Client: What surface of the target does this antibody Fv cover?

Consultant: It covers a highly charged helix and the neighbouring strand of glutamine synthetase and cystathionine beta-lyase binding protein. Every structure and binding effect here is inferred by computation rather than observed.

Client: The target sequence is: MPTFIVLSTLTDDGAETLVKNPERIKEVNQELERDFGVRVVAQYAVLGPYDFVNVVEAEDAATVARAMLHLASRGSVKTMTLEAIPVADLIARLK

The starting Fv, numbered sequentially along each chain, is: VH: QVQLVQSGAEVKKPGASVKVSCKGSGYTFTDAYMHWVRQAPGQRLEWIGEISPRYGRTKYNQKFKGRVTLTVDISASTAYMELSSLRSEDTAVYYCARELSTGDRNMDIWGQGTLVTVSS VL: DVVMTQSPLSLPVTPGEPASISCRSSQSLYSQIYENLLNWYLQKPGQSPQLLIYGASNRASGVPDRFSGSGSGTDFTLKISRVEAEDVGVYYCMQHLQSPLTFGQGTKVEIK

Predicted structure:
């Protein structure tokens, strides 16, 4: 399955929700995997211009895009999605 | 009071189909996933599949793919499991079990079980 | 499929004494997101399974303190600090990390 990196920034509403109910992160991760086909493999809270870095797997970019639109429609988060290529695969193609 | 109430025991011939119902009460039906698990006499528990009532998404144990269909009627707070092309080895007690969508991943409430007997 | 293996399969116990059940998975049940997705269920004679422990170590609502779960990765343990008569039945471990969800063989606990 292809890998994507999703950089997330909480909106004011999203930050308020998370502070009041931190377990909401697990609910969202489960929903993404089970209902939208986007499996969160690793997740980090980060400092700087983004609030979370997520490593996800999904069938294709359209699957990720659909899931991200559903999340965005709730007004809690804005995302930027990167297609990720394993470095070993890039090295193999350069040889 | 949260409970899952299943339809009654069934006796079927090989090749037939069976449809077991599971009615949930005491909670918001769309806040949980519904699992189906069976137990043949003297055997371990065996997962059949799950359905998300909110989104209608299903996931099946490949052992049963092509023979099992999970559906829901949200307005009746009822989940259904239909198993087709029955064989004698499908004789078992069939359970529904709910999993709240909290991310804790457990089946906290189980139905009473439905005995399905497949015999010629 | 993740294979779950319990030990022992039969556990005769004396009331008031401790009991311990081992569960081993064929692959790690650890997820960076969810931690250890290992659950324990008790099926009392003639009853549906009931949840005892989830996430390896969290007691379900209404489960007495004498039940505890521990372990990580592939090795997990359920302990009963003092067995009571109502604790008889078959104990199952179950992995909830990936489909298909799979159960151990069961450990039959009975009074000797």
């Amino acid at each position: 399955m292809p890998t994507f990196i999703v950089l997330s920034t909480l909106t004011d509403d999203g930050a308020e929700t998370l502070v009041k109910n931190p377990e909401r992160i697990k609910e969202v991760n489960q929903e993404l995997e089970r209902d939208f086909g986007v499996r969160v493999v690793a997740q980090y809270a980060v400092l700087g211009p983004y609030d979370f870095v997520n490593v996800v797997e999904a069938e294709d970019a359209a699957t990720v895009a659909r899931a991200m639109l559903h999340l965005a429609s709730r007004g809690s988060v804005k995302t930027m999605t990167l297609e990720a290529i394993p470095v070993a695969d890039l090295i193999a193609r350069l040889k | 009071q949260v409970q899952l109430v299943q339809s009654g025991a069934e006796v079927k011939k090989p090749g037939a189909s069976v449809k077991v119902s599971c009615k949930g009460s005491g909670y918001t039906f769309t806040d949980a996933y519904m699992h189906w698990v069976r137990q043949a006499p003297g055997q371990r528990l065996e997962w059949i599949g799950e359905i998300s009532p909110r989104y209608g998404r299903t996931k099946y144990n490949q052992k049963f793919k092509g023979r099992v269909t999970l559906t829901v009627d949200i307005s009746a707070s009822t989940a259904y499991m239909e198993l087709s092309s029955l064989r004698s080895e499908d004789t078992a007690v069939y359970y529904c079990a709910r999993e709240l969508s909290t991310g804790d991943r457990n089946m906290d409430i189980w139905g009473q079980g439905t005995l399905v007997t497949v015999s010629s | 499929d993740v294979v779950m293996t319990q030990s022992p399969l039969s556990l005769p116990v004396t009331p008031g004494e401790p009991a311990s059940i081992s569960c081993r998975s064929s692959q790690s049940l650890y997820s960076q997101i969810y931690e250890n997705l290992l659950n324990w269920y008790l099926q009392k004679p003639g009853q549906s399974p009931q949840l005892l422990i989830y996430g390896a170590s969290n007691r379900a609502s209404g489960v007495p303190d004498r039940f505890s779960g521990s372990g990580s990765g592939t090795d997990f343990t359920l302990k009963i600090s003092r067995v009571e008569a109502e604790d008889v039945g078959v104990y199952y471990c179950m992995q909830h990390l990936q489909s298909p969800l799979t159960f151990g063989q069961g450990t039959k606990v009975e009074i000797k």

First comes heavy-chain S52F+S101N. S52 hydrogen-bonds to target D35, and S101 grazes target E27 and Q30. Does this mutant bind more tightly or more loosely?

Consultant: More loosely, by prediction, so the start remains the working design. N101 hydrogen-bonds to target Q30, but F52 loses the D35 bond, and heavy-chain Y33 and Y55 lose some packing. Phenylalanine may be too bulky here, though neither substitution is tested alone.

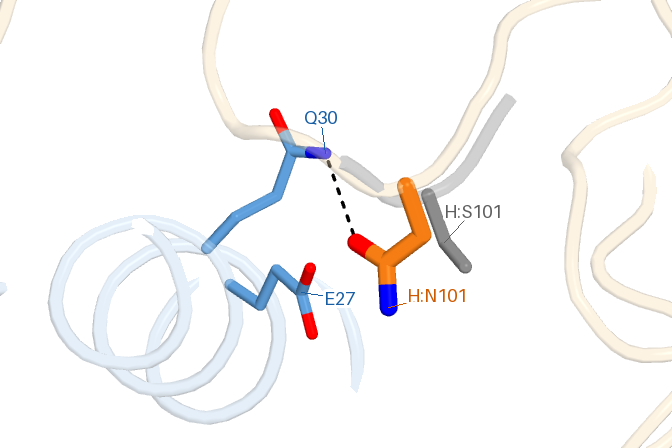
Heavy-chain S101N is shown with the old side chain gray, the new one orange, and target E27 and Q30 blue. Throughout, dashed lines are the polar contacts of just the one model drawn; the description keeps to bonds found in a majority of the models.

Client: Heavy-chain E50 forms a salt bridge with target R34, and heavy-chain T102 skims the helix. What happens with E50R+T102R?

Consultant: Predicted binding deteriorates sharply, and no reliable pose emerges. A plausible cause is that R50 puts a positive charge against the target's arginine.

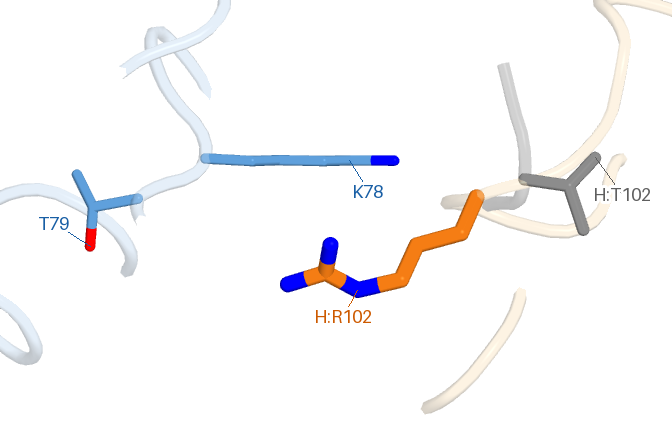
Heavy-chain T102R is shown with target K78 and T79, the old binder overlaid on the new pose.

Client: How would heavy-chain A32S+E50W change engagement? A32 has no stable contact, while E50 has that bridge to target R34.

Consultant: It strengthens modelled engagement and becomes the working design. W50 lies against target R34, which gains a hydrogen bond from light-chain H96. An aromatic face suits arginine's flat, charged tip, and S32 still has no stable contact, so tryptophan is the likelier contributor, though it is not isolated.

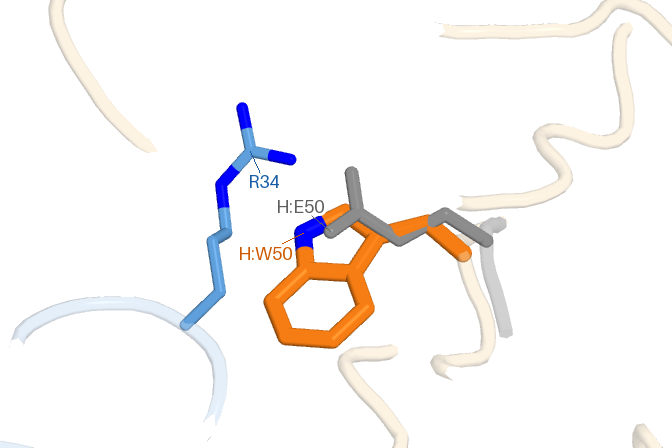
Heavy-chain E50W is shown beside target R34.

Client: Heavy-chain Y55 hydrogen-bonds to target E31 and rests on D35 and F36, while heavy-chain R105 pairs with target E33. Your verdict on Y55D+R105K: tighter, looser or the same?

Consultant: Much looser, as computed, with no dependable placement. Lysine keeps its predecessor's charge, so suspicion falls on D55, which replaces a ring with an acid beside acidic target residues.

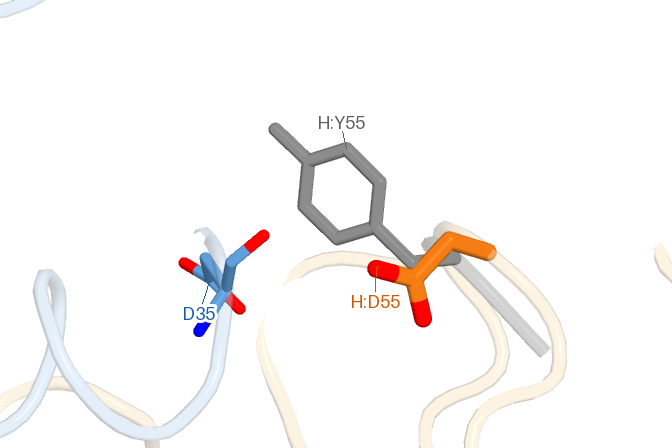
Heavy-chain Y55D is shown with target D35, the old binder overlaid on the new pose.

Client: Would heavy-chain R57G+S101N improve our hit? R57 hydrogen-bonds to the backbone of target E33 and R34 and leans on D35; S101 only brushes the helix.

Consultant: No, it is predicted to be a lateral change and is not kept. G57 loses those contacts, and N101 just reaches target E27. The heavy-chain arginine seems dispensable, unless the asparagine compensates.

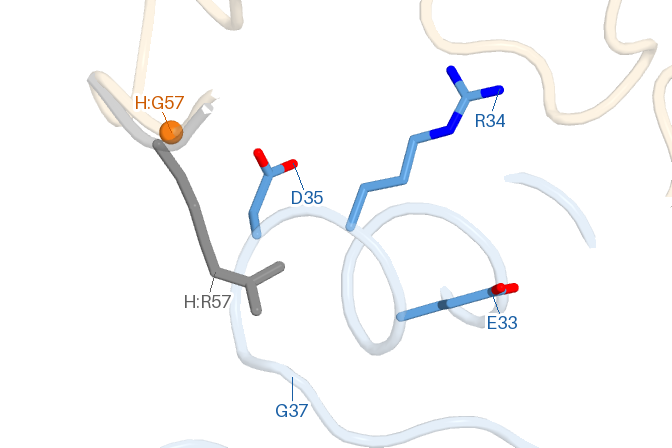
Heavy-chain R57G is shown with target E33, R34, D35 and G37.

Client: Heavy-chain L100 lightly touches target Q30, and the backbone of heavy-chain T102 hydrogen-bonds to it. Does L100P+T102S bind more tightly or more loosely?

Consultant: More tightly in the model, and both substitutions carry forward. The backbone of P100 now bonds to target Q30, S102 makes only glancing contact, and heavy-chain R54 gains a salt bridge to target D35. Proline restricts the backbone and may hold this loop, CDR-H3, in a suitable shape.

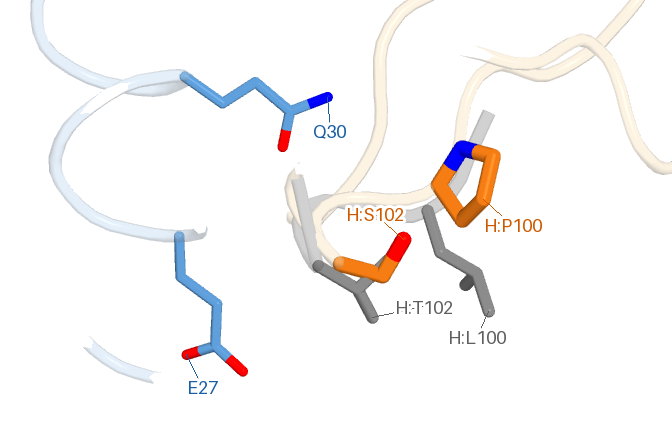
Heavy-chain L100P+T102S is shown with target E27 and Q30.

Client: What happens with heavy-chain R54N+E99T? R54 has that new bridge, while E99 hydrogen-bonds to target Q30 and forms a salt bridge with target R34.

Consultant: Binding is expected to deteriorate badly, and the pose becomes uncertain. Losing E99 may matter most, since threonine is short and has no charge to offer the target's arginine, but the effects are not separated.

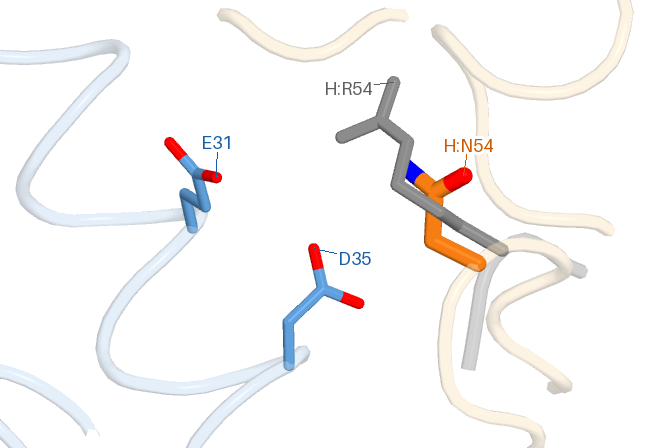
Heavy-chain R54N is shown with target E31 and D35.

Client: Heavy-chain G103 bonds through its backbone to target Q30, and heavy-chain D104 pairs with target K26. How would G103S+D104W change engagement?

Consultant: It greatly weakens predicted engagement. W104 lies against target E23 and K26 without the salt bridge, and S103 loses the backbone bond. Heavy-chain R54 and R57 also lose contacts, though light-chain Y34 gains a hydrogen bond. The loop may need a conformation that glycine adopts most easily.

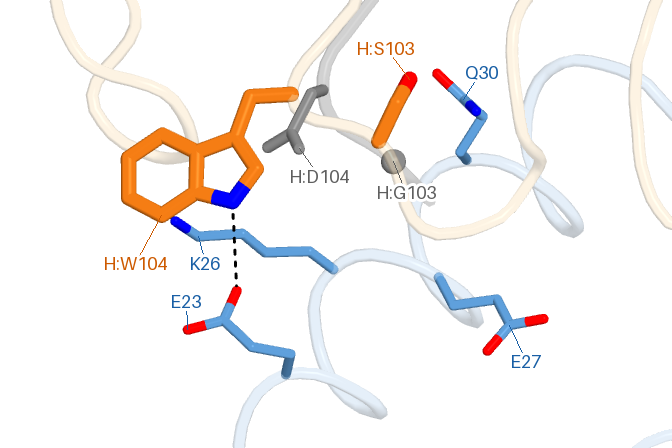
Heavy-chain G103S+D104W is shown with target E23, K26, E27 and Q30.

Client: Give a verdict on heavy-chain E99R + light-chain I33N. E99 holds target Q30 and R34, while I33 covers the target strand from V40 to Q43.

Consultant: Far looser, by prediction, with no convincing pose. Reversing the charge beside target R34 is a likely cause, although removing a hydrophobic side chain from the strand could contribute.

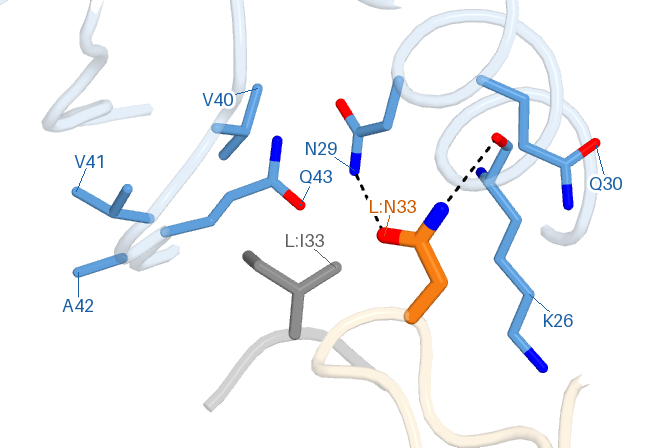
Light-chain I33N is shown with target K26, N29, Q30 and V40 to Q43.

Client: Would heavy-chain D31K+S101L improve our hit? D31 makes no lasting contact, and S101 grazes target E27 and Q30.

Consultant: Yes, it is a predicted improvement and the new working design. L101 settles against target E27, Q30 and E31, and the backbones of heavy-chain S102 and D104 gain bonds to Q30, although heavy-chain R54 loses its bridge. Leucine probably covers the carbon stems of those polar side chains. K31 has no lasting contact but might help through long-range attraction to the acidic helix.

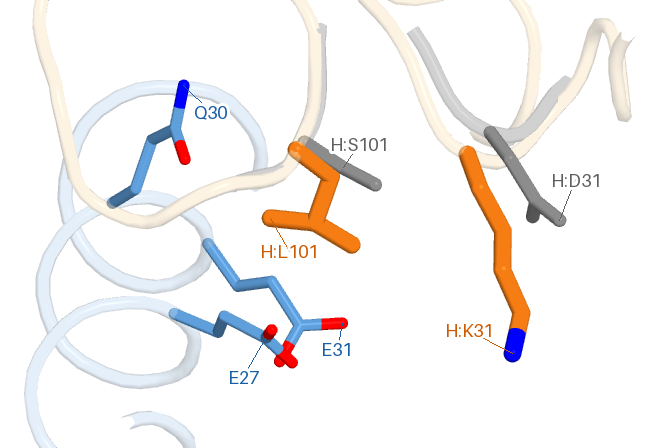
Heavy-chain D31K+S101L is shown with target E27, Q30 and E31.

Client: Heavy-chain R57 still contacts target E33, R34 and D35, and heavy-chain S102 has that backbone bond. What happens with R57K+S102R?

Consultant: Computed binding deteriorates. K57 only skims target R34 and D35, while R102 keeps the bond to Q30. Since glycine is tolerated at heavy-chain 57, the lost contacts explain this poorly; arginine at 102 may carry its own cost.

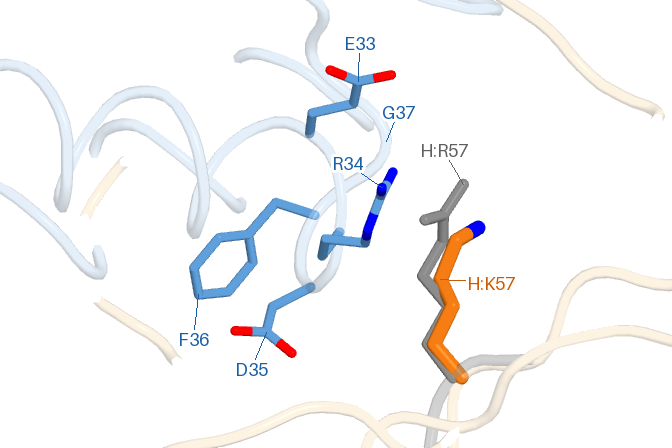
Heavy-chain R57K is shown with target E33 to G37.

Client: How would heavy-chain L101N+D104Y change engagement? L101 rests on target E27, Q30 and E31, and D104 bonds to target Q30 through its backbone.

Consultant: It leaves modelled engagement about unchanged, so the working design stands. N101 hydrogen-bonds to target Q30 and the E27 backbone. Y104 keeps the backbone bond, and both packs against and hydrogen-bonds to target K26. These contacts may offset the lost leucine. Tolerance of a ring at 104 also points toward G103S in the earlier loss.

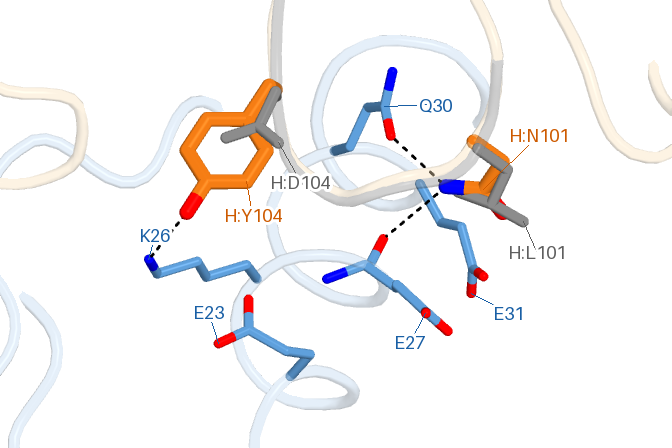
Heavy-chain L101N+D104Y is shown with target E23, K26, E27, Q30 and E31.

Client: Light-chain Q32 touches target A42 and bonds to the Q43 backbone, while light-chain I33 covers the strand. Is Q32H+I33L tighter, looser or the same?

Consultant: About the same, as predicted, and it is not adopted. H32 sits against target A42 and Y44, hydrogen-bonding to the latter, and L33 meets target N29, V40 and Q43. This looks like an even exchange of contacts.

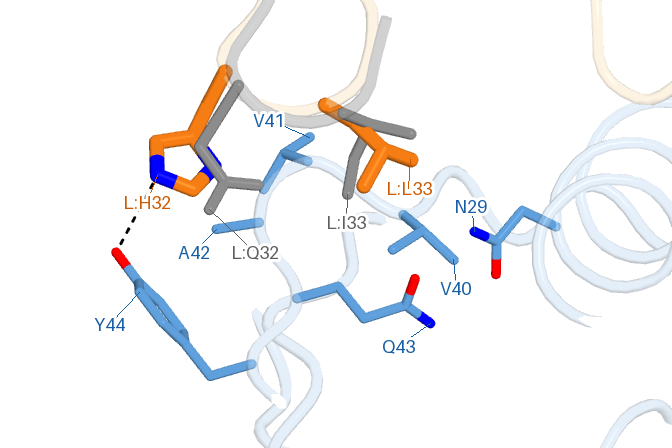
Light-chain Q32H+I33L is shown with target N29 and V40 to Y44.

Client: Would heavy-chain S52G + light-chain I33N improve our hit? S52 hydrogen-bonds to target D35, and I33 lies along target V40 to Q43.

Consultant: No, the prediction is a lateral change, so nothing carries forward. Both new residues make only faint contact, while heavy-chain R105 gains packing against target Q30. This suggests that the earlier losses owe more to bulk at heavy-chain 52 and charge reversal at heavy-chain 99 than to removing the serine or isoleucine.

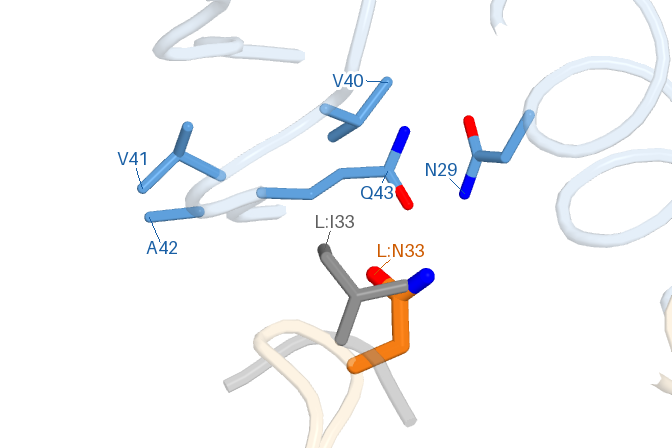
Light-chain I33N is shown with target N29 and V40 to Q43.

Client: Heavy-chain W50 rests against target R34, and heavy-chain E99 holds both R34 and Q30. Does W50E+E99D bind more tightly or more loosely?

Consultant: Far more loosely, according to the model. Both acids form salt bridges with target R34, but target Q30 loses its hydrogen bonds to heavy-chain 99, P100 and S102, along with packing from heavy-chain Y33. Aspartate may be too short to serve both target residues, and removing the tryptophan probably adds to the cost.

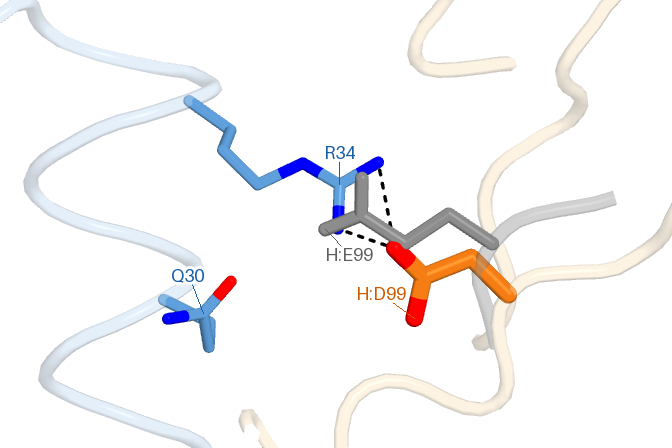
Heavy-chain E99D is shown with target Q30 and R34.

Client: Which design comes out best overall?

Consultant: The one carrying heavy-chain D31K+A32S+E50W+L100P+S101L+T102S, with the light chain unchanged. It is predicted to bind far better than the start, with a confidently modelled interface. Its sequence is: VH: QVQLVQSGAEVKKPGASVKVSCKGSGYTFTKSYMHWVRQAPGQRLEWIGWISPRYGRTKYNQKFKGRVTLTVDISASTAYMELSSLRSEDTAVYYCAREPLSGDRNMDIWGQGTLVTVSS VL: DVVMTQSPLSLPVTPGEPASISCRSSQSLYSQIYENLLNWYLQKPGQSPQLLIYGASNRASGVPDRFSGSGSGTDFTLKISRVEAEDVGVYYCMQHLQSPLTFGQGTKVEIK

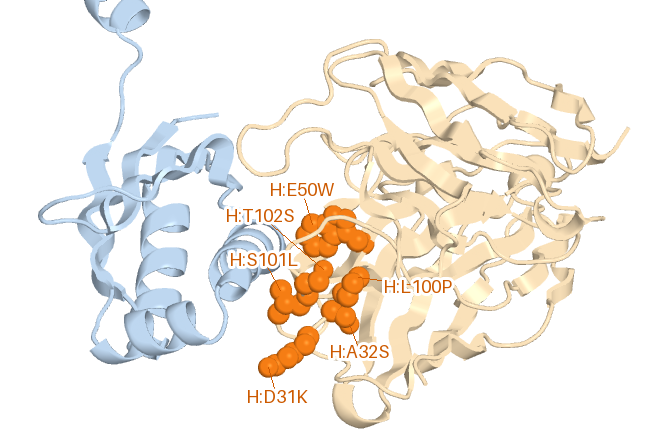
The final complex is shown with the target pale blue, the binder pale orange and the substituted side chains as orange spheres.

Client: What does this target want from a binder?

Consultant: The predictions favor an interface built around target Q30 and R34. For R34, they favor tryptophan at heavy-chain 50 and glutamate at heavy-chain 99, which also reaches Q30. Around Q30, they favor backbone hydrogen bonds from a heavy-chain loop with proline at 100, a small residue at 102 and glycine at 103. Leucine suits heavy-chain 101, although asparagine does about as well alongside tyrosine at 104.

Near target D35, the favored designs keep heavy-chain Y33 and Y55 and a small residue at heavy-chain 52. Light-chain 32 and 33, over the strand, appear more permissive.

Because the substitutions come in pairs, individual blame is an inference. With that caveat, the predictions argue against arginine at heavy-chain 50, 99 or 102, a shorter side chain at 99, bulk at 52, an acid at 55 and replacing the glycine at 103.